User: The target is the Micrococcales transcription regulator PadR N-terminal domain-containing protein.

Target sequence: MVLDILVLATLQEGPLHGYELKRRVVRPSLSTVSNNSLYPALRRFEESGAVTVAVEQQEGRPARRTYSLTEVGRRQLVERISTLPAEKAANDEEFAVRFALFDQVRPEARVAVLRERLSAVEHKLATARELVAAHDAHAPASHRDLAAARLVAVLDDERRWTAELIAAEAGRADSDARGTESGAPAVARLLG

Starting minibinder: MSLKEELIRLARSGAHGIFFRIAVYFYRQAQRARRSGGFSERLVRSLLSMARYYLDRYLAQRRR

Here is the predicted structure of the unmutated complex.
């Protein structure tokens, strides 16, 4: 779940008050997660030992709550990065939050996540190709008017890129997680 | 400053963390969609909106 990864990863950077944590992880209009999902998630993390809460009483104000990540929470984060459920593997945000944190997990976990993503992309591609076939059979088509052909091209490019990532991880299986390939230097090369 | 230039500048200055990395991912996806040609501008714009959103979250967390 995207929210869970965002909360744990944000707290990995240091303890935060609930207000500040909400400001960082809750998105008003672009999130699939409601504004009311944060505190139920924090309660689950507290109950599992993933997060601790320090309560500070204040005169004339509500108590101040500071949330901190524990060792249990760090292990839960690694598990969540390492596992992309098949029903979420087509979701770009579910994949993106995991991919952004690949330097925190073993190469085997990276490959497992990429394989789930590849399988989901291949399934969408097959569906898109069926739509193209149905459209052509129903009416004469201008090649310029085939919107489904554009979708097929995008999904095929995503399939190829995901397959290339899997091959790269297999070729670098002996590289440790200290690798510069997953951090800021790789970002600069991709953008350049 | 364009989104591309801003992301490059931040990367060169050592930007890291989950929000920045997600912003870069969505920016890359927008460029790959654009490179494939004949694309719905709506799809590219949606991906760029996601990139901008996560970049803004990154910048906000750096302020006091």

Advisor: All structures and binding effects discussed here are inferred by computation, not observed.

User: In the binder's second helix, I18 rests against target L6, A9 and L101, and Y25 against target F95, A96, F99 and W161. Is the I18L/Y25H mutant a weaker or stronger partner?

Advisor: Weaker, by prediction, so the starting design remains the baseline. No reliable bound structure emerges. Histidine may be too small and polar for that aromatic patch, though leucine's different branching could also matter.

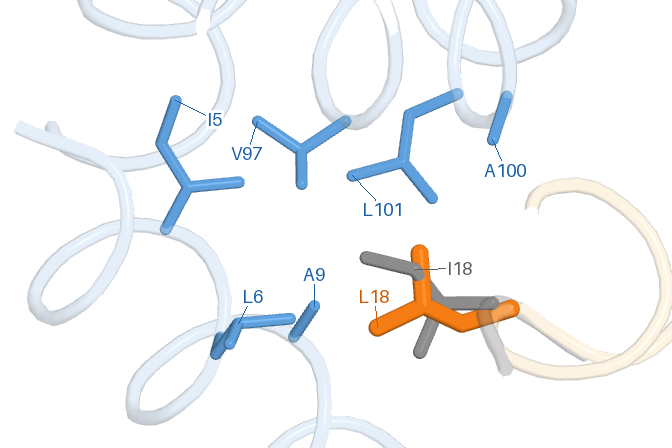
I18L near target L6, A9 and L101, with the old side chain gray, the new one orange and target residues blue. Dashes in these pictures mark polar contacts in a single prediction; only those that persist from model to model count as bonds in the text.

User: Binder F20 touches target V187. Y54, in the third helix, lies against target R27 and E93, hydrogen-bonding to the latter. Would F20Y/Y54F help or hurt?

Advisor: Hurt, the prediction says, and the binding position becomes uncertain. Phenylalanine cannot make the hydrogen bond to E93, while Y20 adds a hydroxyl at a hydrophobic contact. Either could be responsible.

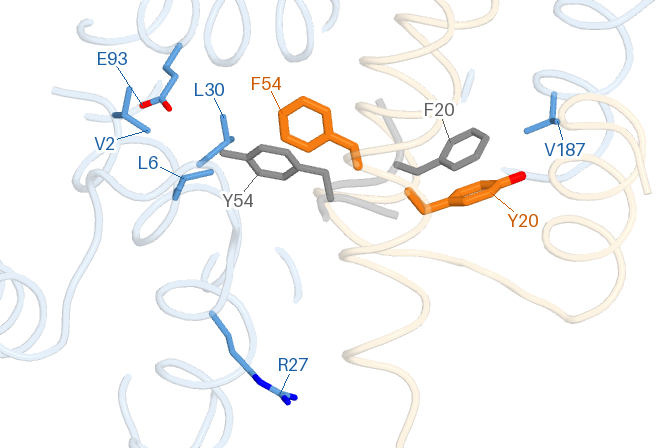
Y54F and F20Y with target R27, E93 and V187.

User: Binder G38, in a loop, grazes target R150, and Q61 hydrogen-bonds to target E13 and R24. Is G38V/Q61M bad news for binding?

Advisor: Yes, predicted binding weakens, with no dependable model of the complex. Methionine lacks glutamine's polar tip, and valine may strain a loop that relies on glycine's flexibility.

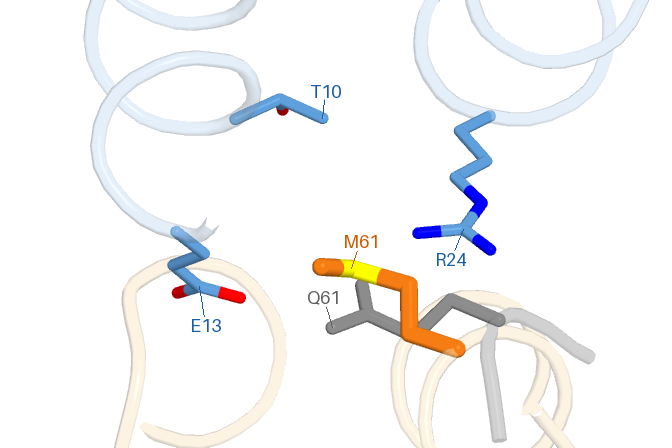
Q61M beside target T10, E13 and R24.

User: Binder R28 leans on target L190, while R32 forms salt bridges with target D157 and E158 and lies against W161. Does R28M/R32V improve or worsen binding?

Advisor: It is expected to worsen it. The placement is unclear, but valine can neither reach nor balance those acidic residues, a plausible cost. R28M may contribute too.

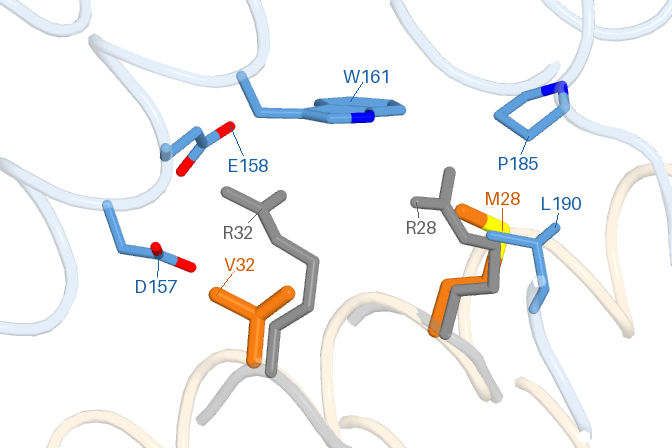
R28M and R32V near target D157, E158, W161 and L190.

User: Binder F19 nestles against target L6, R24 and V25, and Y54 bonds to target E93. State whether F19M/Y54L is favourable or unfavourable.

Advisor: Unfavourable, as modelled, with no convincing bound arrangement. Both aromatic rings go, along with the hydroxyl that served E93, so hydrophobicity alone may not suffice at one or both sites.

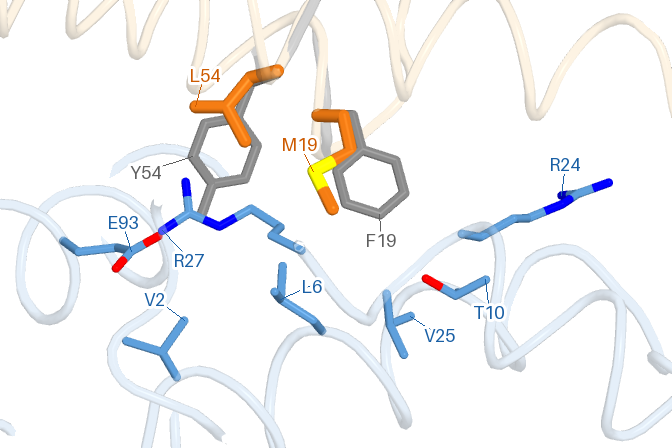
F19M and Y54L, laid onto the earlier design's pose, near target L6, R24, V25 and E93.

User: Binder R21 hydrogen-bonds to the backbone of target A100 and pairs with D103, while Y54 meets target R27 and E93. Does the binder bind better with R21S/Y54K?

Advisor: No, it is predicted to bind worse, and its position is unresolved. Serine gives up the salt bridge. Lysine could pair with E93, but loses the ring and brings positive charge near R27.

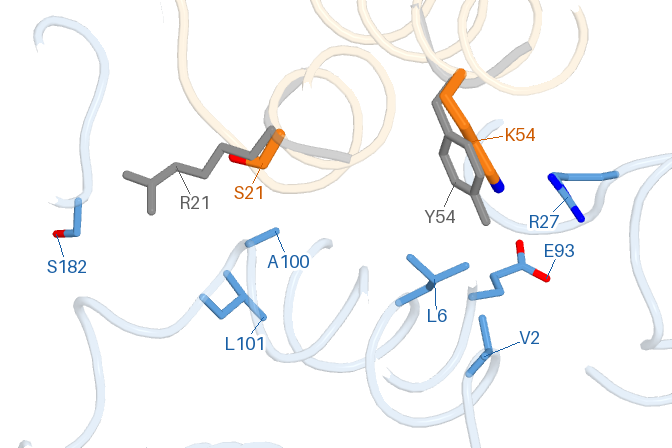
R21S and Y54K, laid onto the earlier design's pose, near target R27, E93 and A100.

User: Binder Y27 contacts target L191, and Q61 hydrogen-bonds to target E13 and R24. Is the Y27W/Q61R mutant a weaker or stronger partner?

Advisor: Apparently neither, in the prediction, so the baseline stays. W27 keeps the L191 contact. R61 makes a salt bridge with E13 but sits beside the positive R24, so attraction and repulsion may cancel.

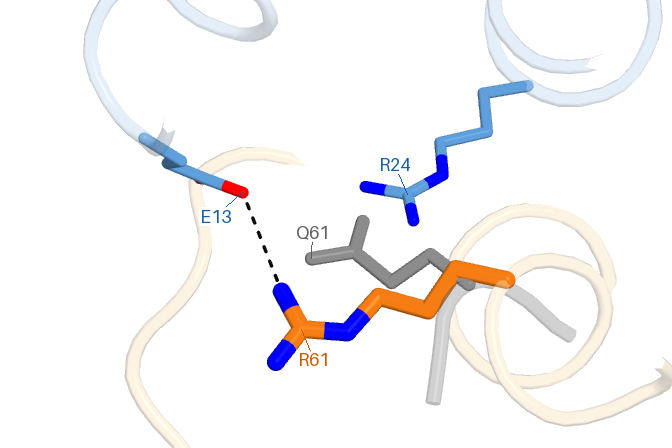
Q61R with target E13 and R24.

User: Binder I18 and F19 both touch target L6, with I18 also reaching A9 and L101, and F19 reaching R24 and V25. Would I18M/F19A help or hurt?

Advisor: The expectation is that it hurts. No trustworthy complex appears. Alanine probably leaves a gap where the ring sat, and flexible methionine may fit less snugly than isoleucine.

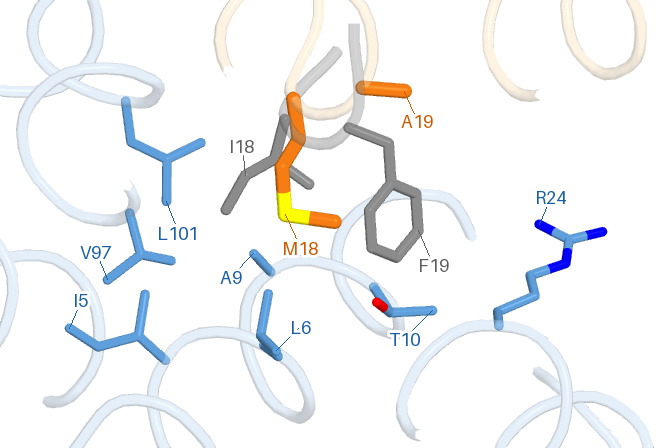
I18M and F19A near target L6, A9, R24 and L101.

User: Binder F19 lies against target L6 and V25, and R32 pairs with target D157 and E158. Is F19Y/R32V bad news?

Advisor: Yes, computed binding falls, without a clear bound position. Both mutants containing R32V lose ground, which casts suspicion on the missing salt bridges, although neither tests that replacement alone.

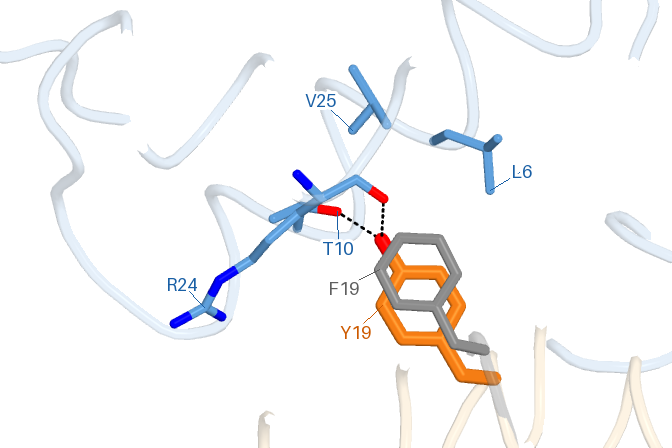
F19Y near target L6, R24 and V25.

User: Binder R21 engages target A100 and D103, while Q29, on the same helix, only brushes target E158 and W161. Can you tell me whether R21G/Q29K improves or worsens binding?

Advisor: It improves predicted binding greatly, and this mutant becomes the baseline. K29 forms salt bridges with target D92 and E158, despite the nearby positive R117. G21 hardly reaches A100 or V187. Binder Y25 gains a hydrogen bond to E158, and I18 adds contacts with target I5 and V97.

A lysine between acidic residues is an appealing explanation, but removing the bulky arginine may also let the helix settle closer.

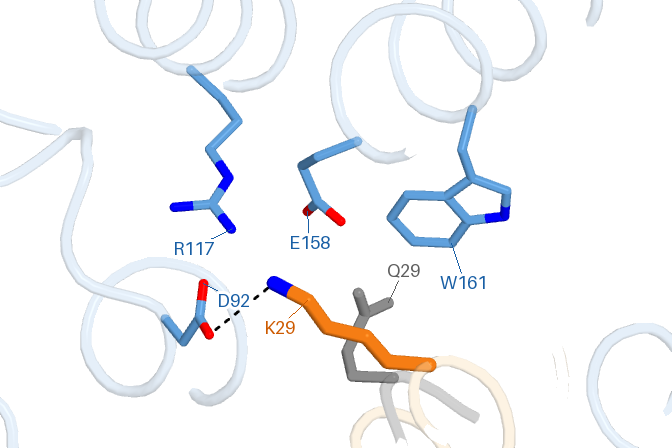
Q29K among target D92, R117, E158 and W161.

User: In this baseline, binder F19 contacts target L6 and V25, and the terminal R64 sits near the like-charged target R24. State whether F19E/R64L is favourable or unfavourable.

Advisor: Strongly unfavourable, by prediction. E19 loses the hydrophobic contacts and brings negative charge near target E13, while L64 only skims target E20 and R23. Replacing a well-packed ring with an acid is the likelier cause.

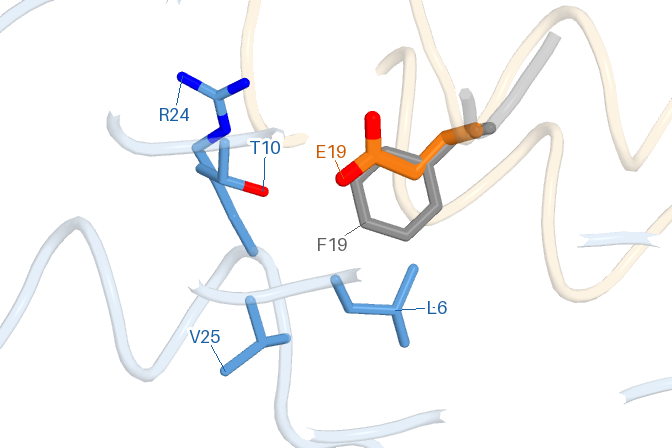
F19E near target L6, R24 and V25.

User: Binder F19 meets target L6 and V25, and F26 lies across target D92 and E93. Does the binder bind better with F19Y/F26Y?

Advisor: No, about the same in the model, and the baseline holds. Y19 keeps L6 and hydrogen-bonds to the backbone of target R24. Y26 largely withdraws from D92 and E93, and binder R32 loses its bridge to E158. Gains and losses may offset. Tyrosine seems tolerable at 19, which further implicates R32V in the earlier pairing.

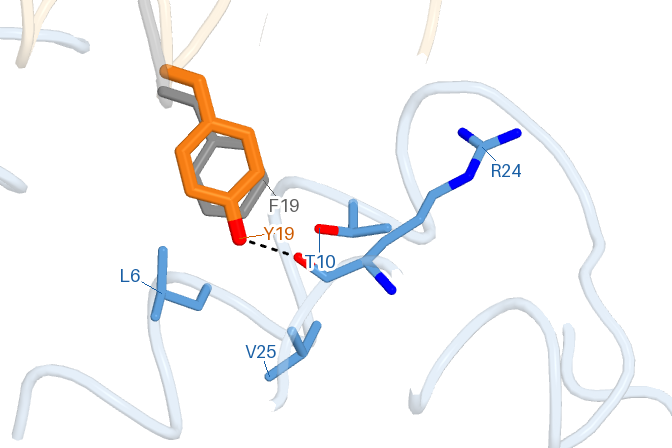
F19Y alongside target L6, T10, R24 and V25.

User: Binder V24 sits against V187, L190 and L191 at the target's C-terminal end. R32 contacts target W161 and pairs with D157 and E158. Is the V24I/R32K mutant a weaker or stronger partner?

Advisor: Much weaker, it appears from the prediction. I24 loses V187, and K32 still touches D157 but loses the salt bridges and W161. Binder R28 picks up E158 and W161, evidently without compensating. Arginine's reach and flat tip may matter beyond its charge, though the larger isoleucine could share the blame.

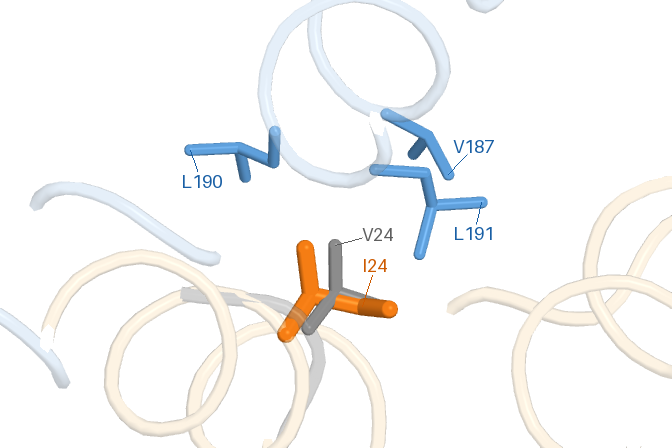
V24I with target V187, L190 and L191.

User: Binder F20 rests on target V187, and Y54 both touches and hydrogen-bonds to target E93. Would F20L/Y54I help or hurt?

Advisor: Hurt, and by a large predicted margin. L20 keeps V187, but I54 loses E93 and merely grazes target S29. Binder F26 also leaves E93, and Y53 comes away from target R27. This suggests that Y54 helps seat the surrounding residues.

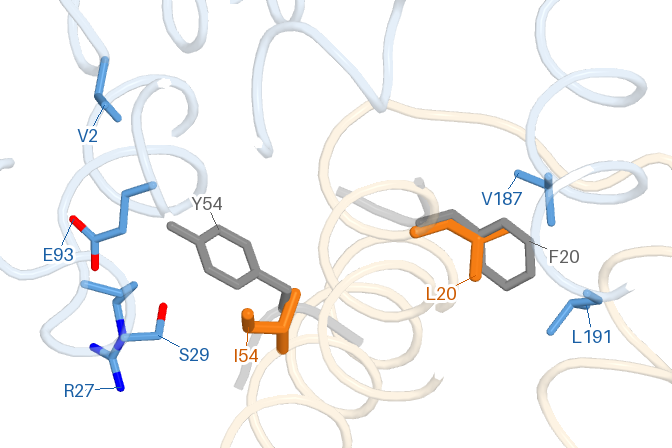
Y54I and F20L near target R27, S29, E93 and V187.

User: Binder Y54 bonds to target E93, and R64 lies close to target R24. Is Y54R/R64Q bad news?

Advisor: Yes, binding is expected to weaken. R54 makes a salt bridge with E93 and Q64 removes a repulsion, yet binder L43 loses target V154 and R57 loses a hydrogen bond to the R24 backbone. Charge pairing apparently cannot replace tyrosine's ring and hydroxyl, although Y54 is never changed alone.

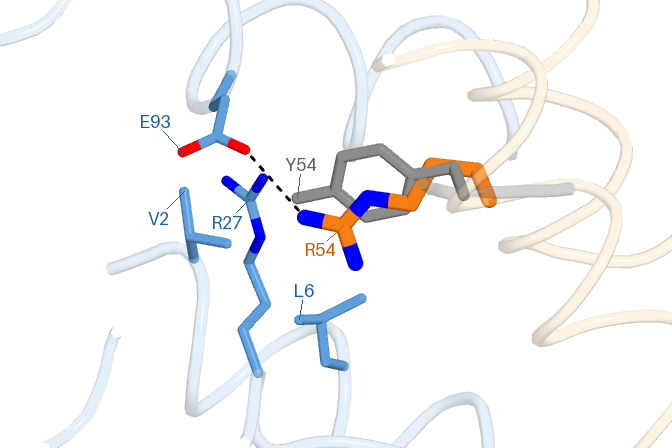
Y54R near target R27 and E93.

User: Binder G21 scarcely reaches target A100 and V187, and the loop residue F39 has no lasting target contact. Does G21M/F39V improve or worsen binding?

Advisor: Neither; the prediction looks neutral and the baseline is unchanged. M21 fills space against A100 and V187, and V39 brushes target R150, but binder I18 loses target I5 and R57 loses a backbone hydrogen bond. Position 21 seems to have room for a long neutral side chain, without clear benefit.

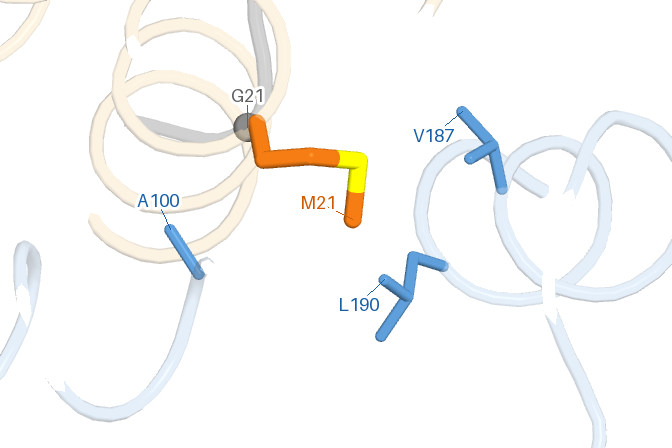
G21M with target A100, V187 and L190.

User: Binder F26 covers target D92 and E93, while Q61 hydrogen-bonds to target E13 and touches R24. State whether F26M/Q61T is favourable or unfavourable.

Advisor: Unfavourable, as computed. M26 keeps the same partners, and the shorter T61 still touches R24 but loses E13. That missing bond may explain the decline, or methionine may cover the surface less well than a ring.

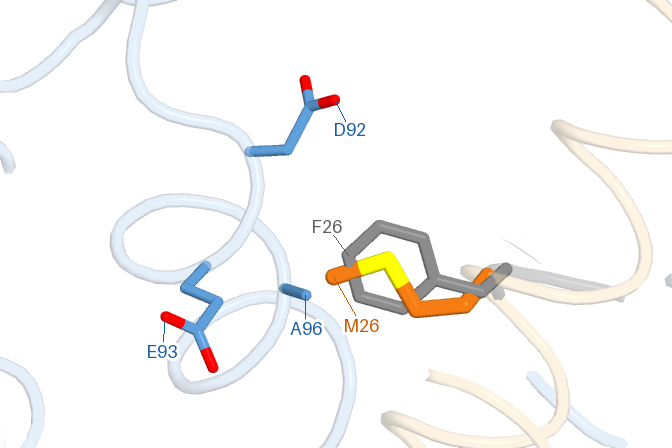
F26M beside target D92, E93 and A96.

User: Binder G21 is only just in contact with target A100 and V187. Y25 sits among target F95, A96, F99 and W161 and hydrogen-bonds to R117 and E158. Does the binder bind better with G21N/Y25F?

Advisor: Yes, predicted binding is better, and this becomes the baseline. N21 rests on A100 and hydrogen-bonds to its backbone, as the original arginine did, but with less bulk and no charge. F25 keeps the hydrophobic contacts and gives up the hydroxyl's bonds, suggesting that the ring is what counts. Binder S36 gains target D157, while I18 and F20 shed some contacts. The two replacements' contributions cannot be separated.

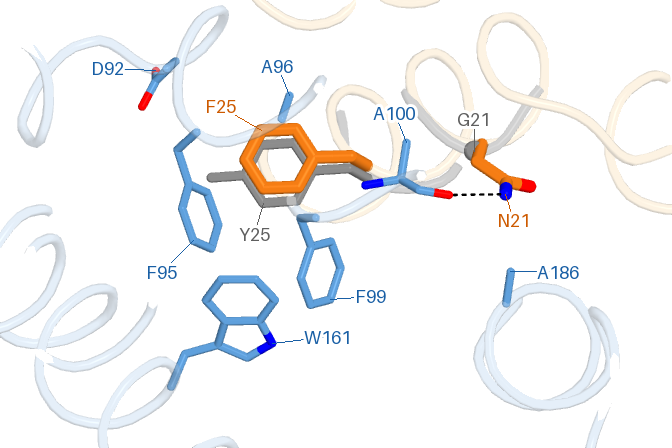
Y25F and G21N among target F95, A96, F99, A100 and W161.

User: Which design is best overall?

Advisor: That last mutant, which carries R21N/Y25F/Q29K relative to the start. It is predicted to bind far better than the starting design, with a confidently modelled interface.

Final sequence: MSLKEELIRLARSGAHGIFFNIAVFFYRKAQRARRSGGFSERLVRSLLSMARYYLDRYLAQRRR

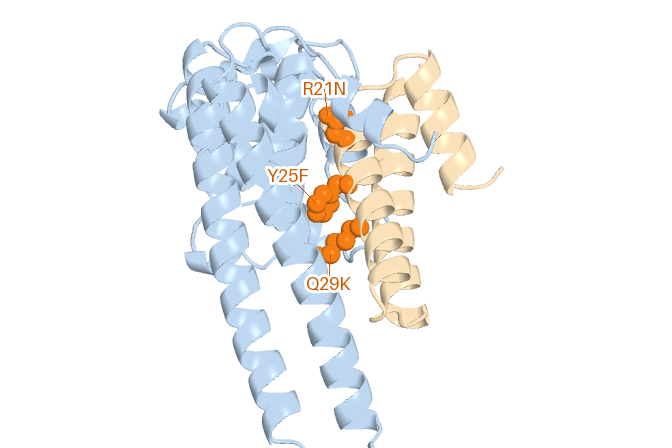
The final complex, with the target pale blue, the binder pale orange and side chains that differ from the start as orange spheres.

User: What does this target want from a binder?

Advisor: The predictions favor a second helix that combines hydrophobic packing with well-placed positive charges. Binder I18 and an aromatic residue at 19 cover the patch around target L6, I22 meets A96 and V97, and F25 fits among F95, F99 and W161. Binder V24 rests on target L190, and F26 across D92 and E93. Lysine at 29 pairs with target D92 and E158, and arginine at 32 with D157 and E158. Position 21 is permissive, with the best design using asparagine to reach the target's A100 backbone.

On the third helix, they favor tyrosine at 54 against target E93, and a long polar residue, glutamine or arginine, at 61 near target E13 and R24.

They disfavor an acidic or non-aromatic residue at 19, histidine at 25, valine or lysine at 32, and every replacement tried at 54. Since all replacements come in pairs, these preferences for individual positions remain inferences.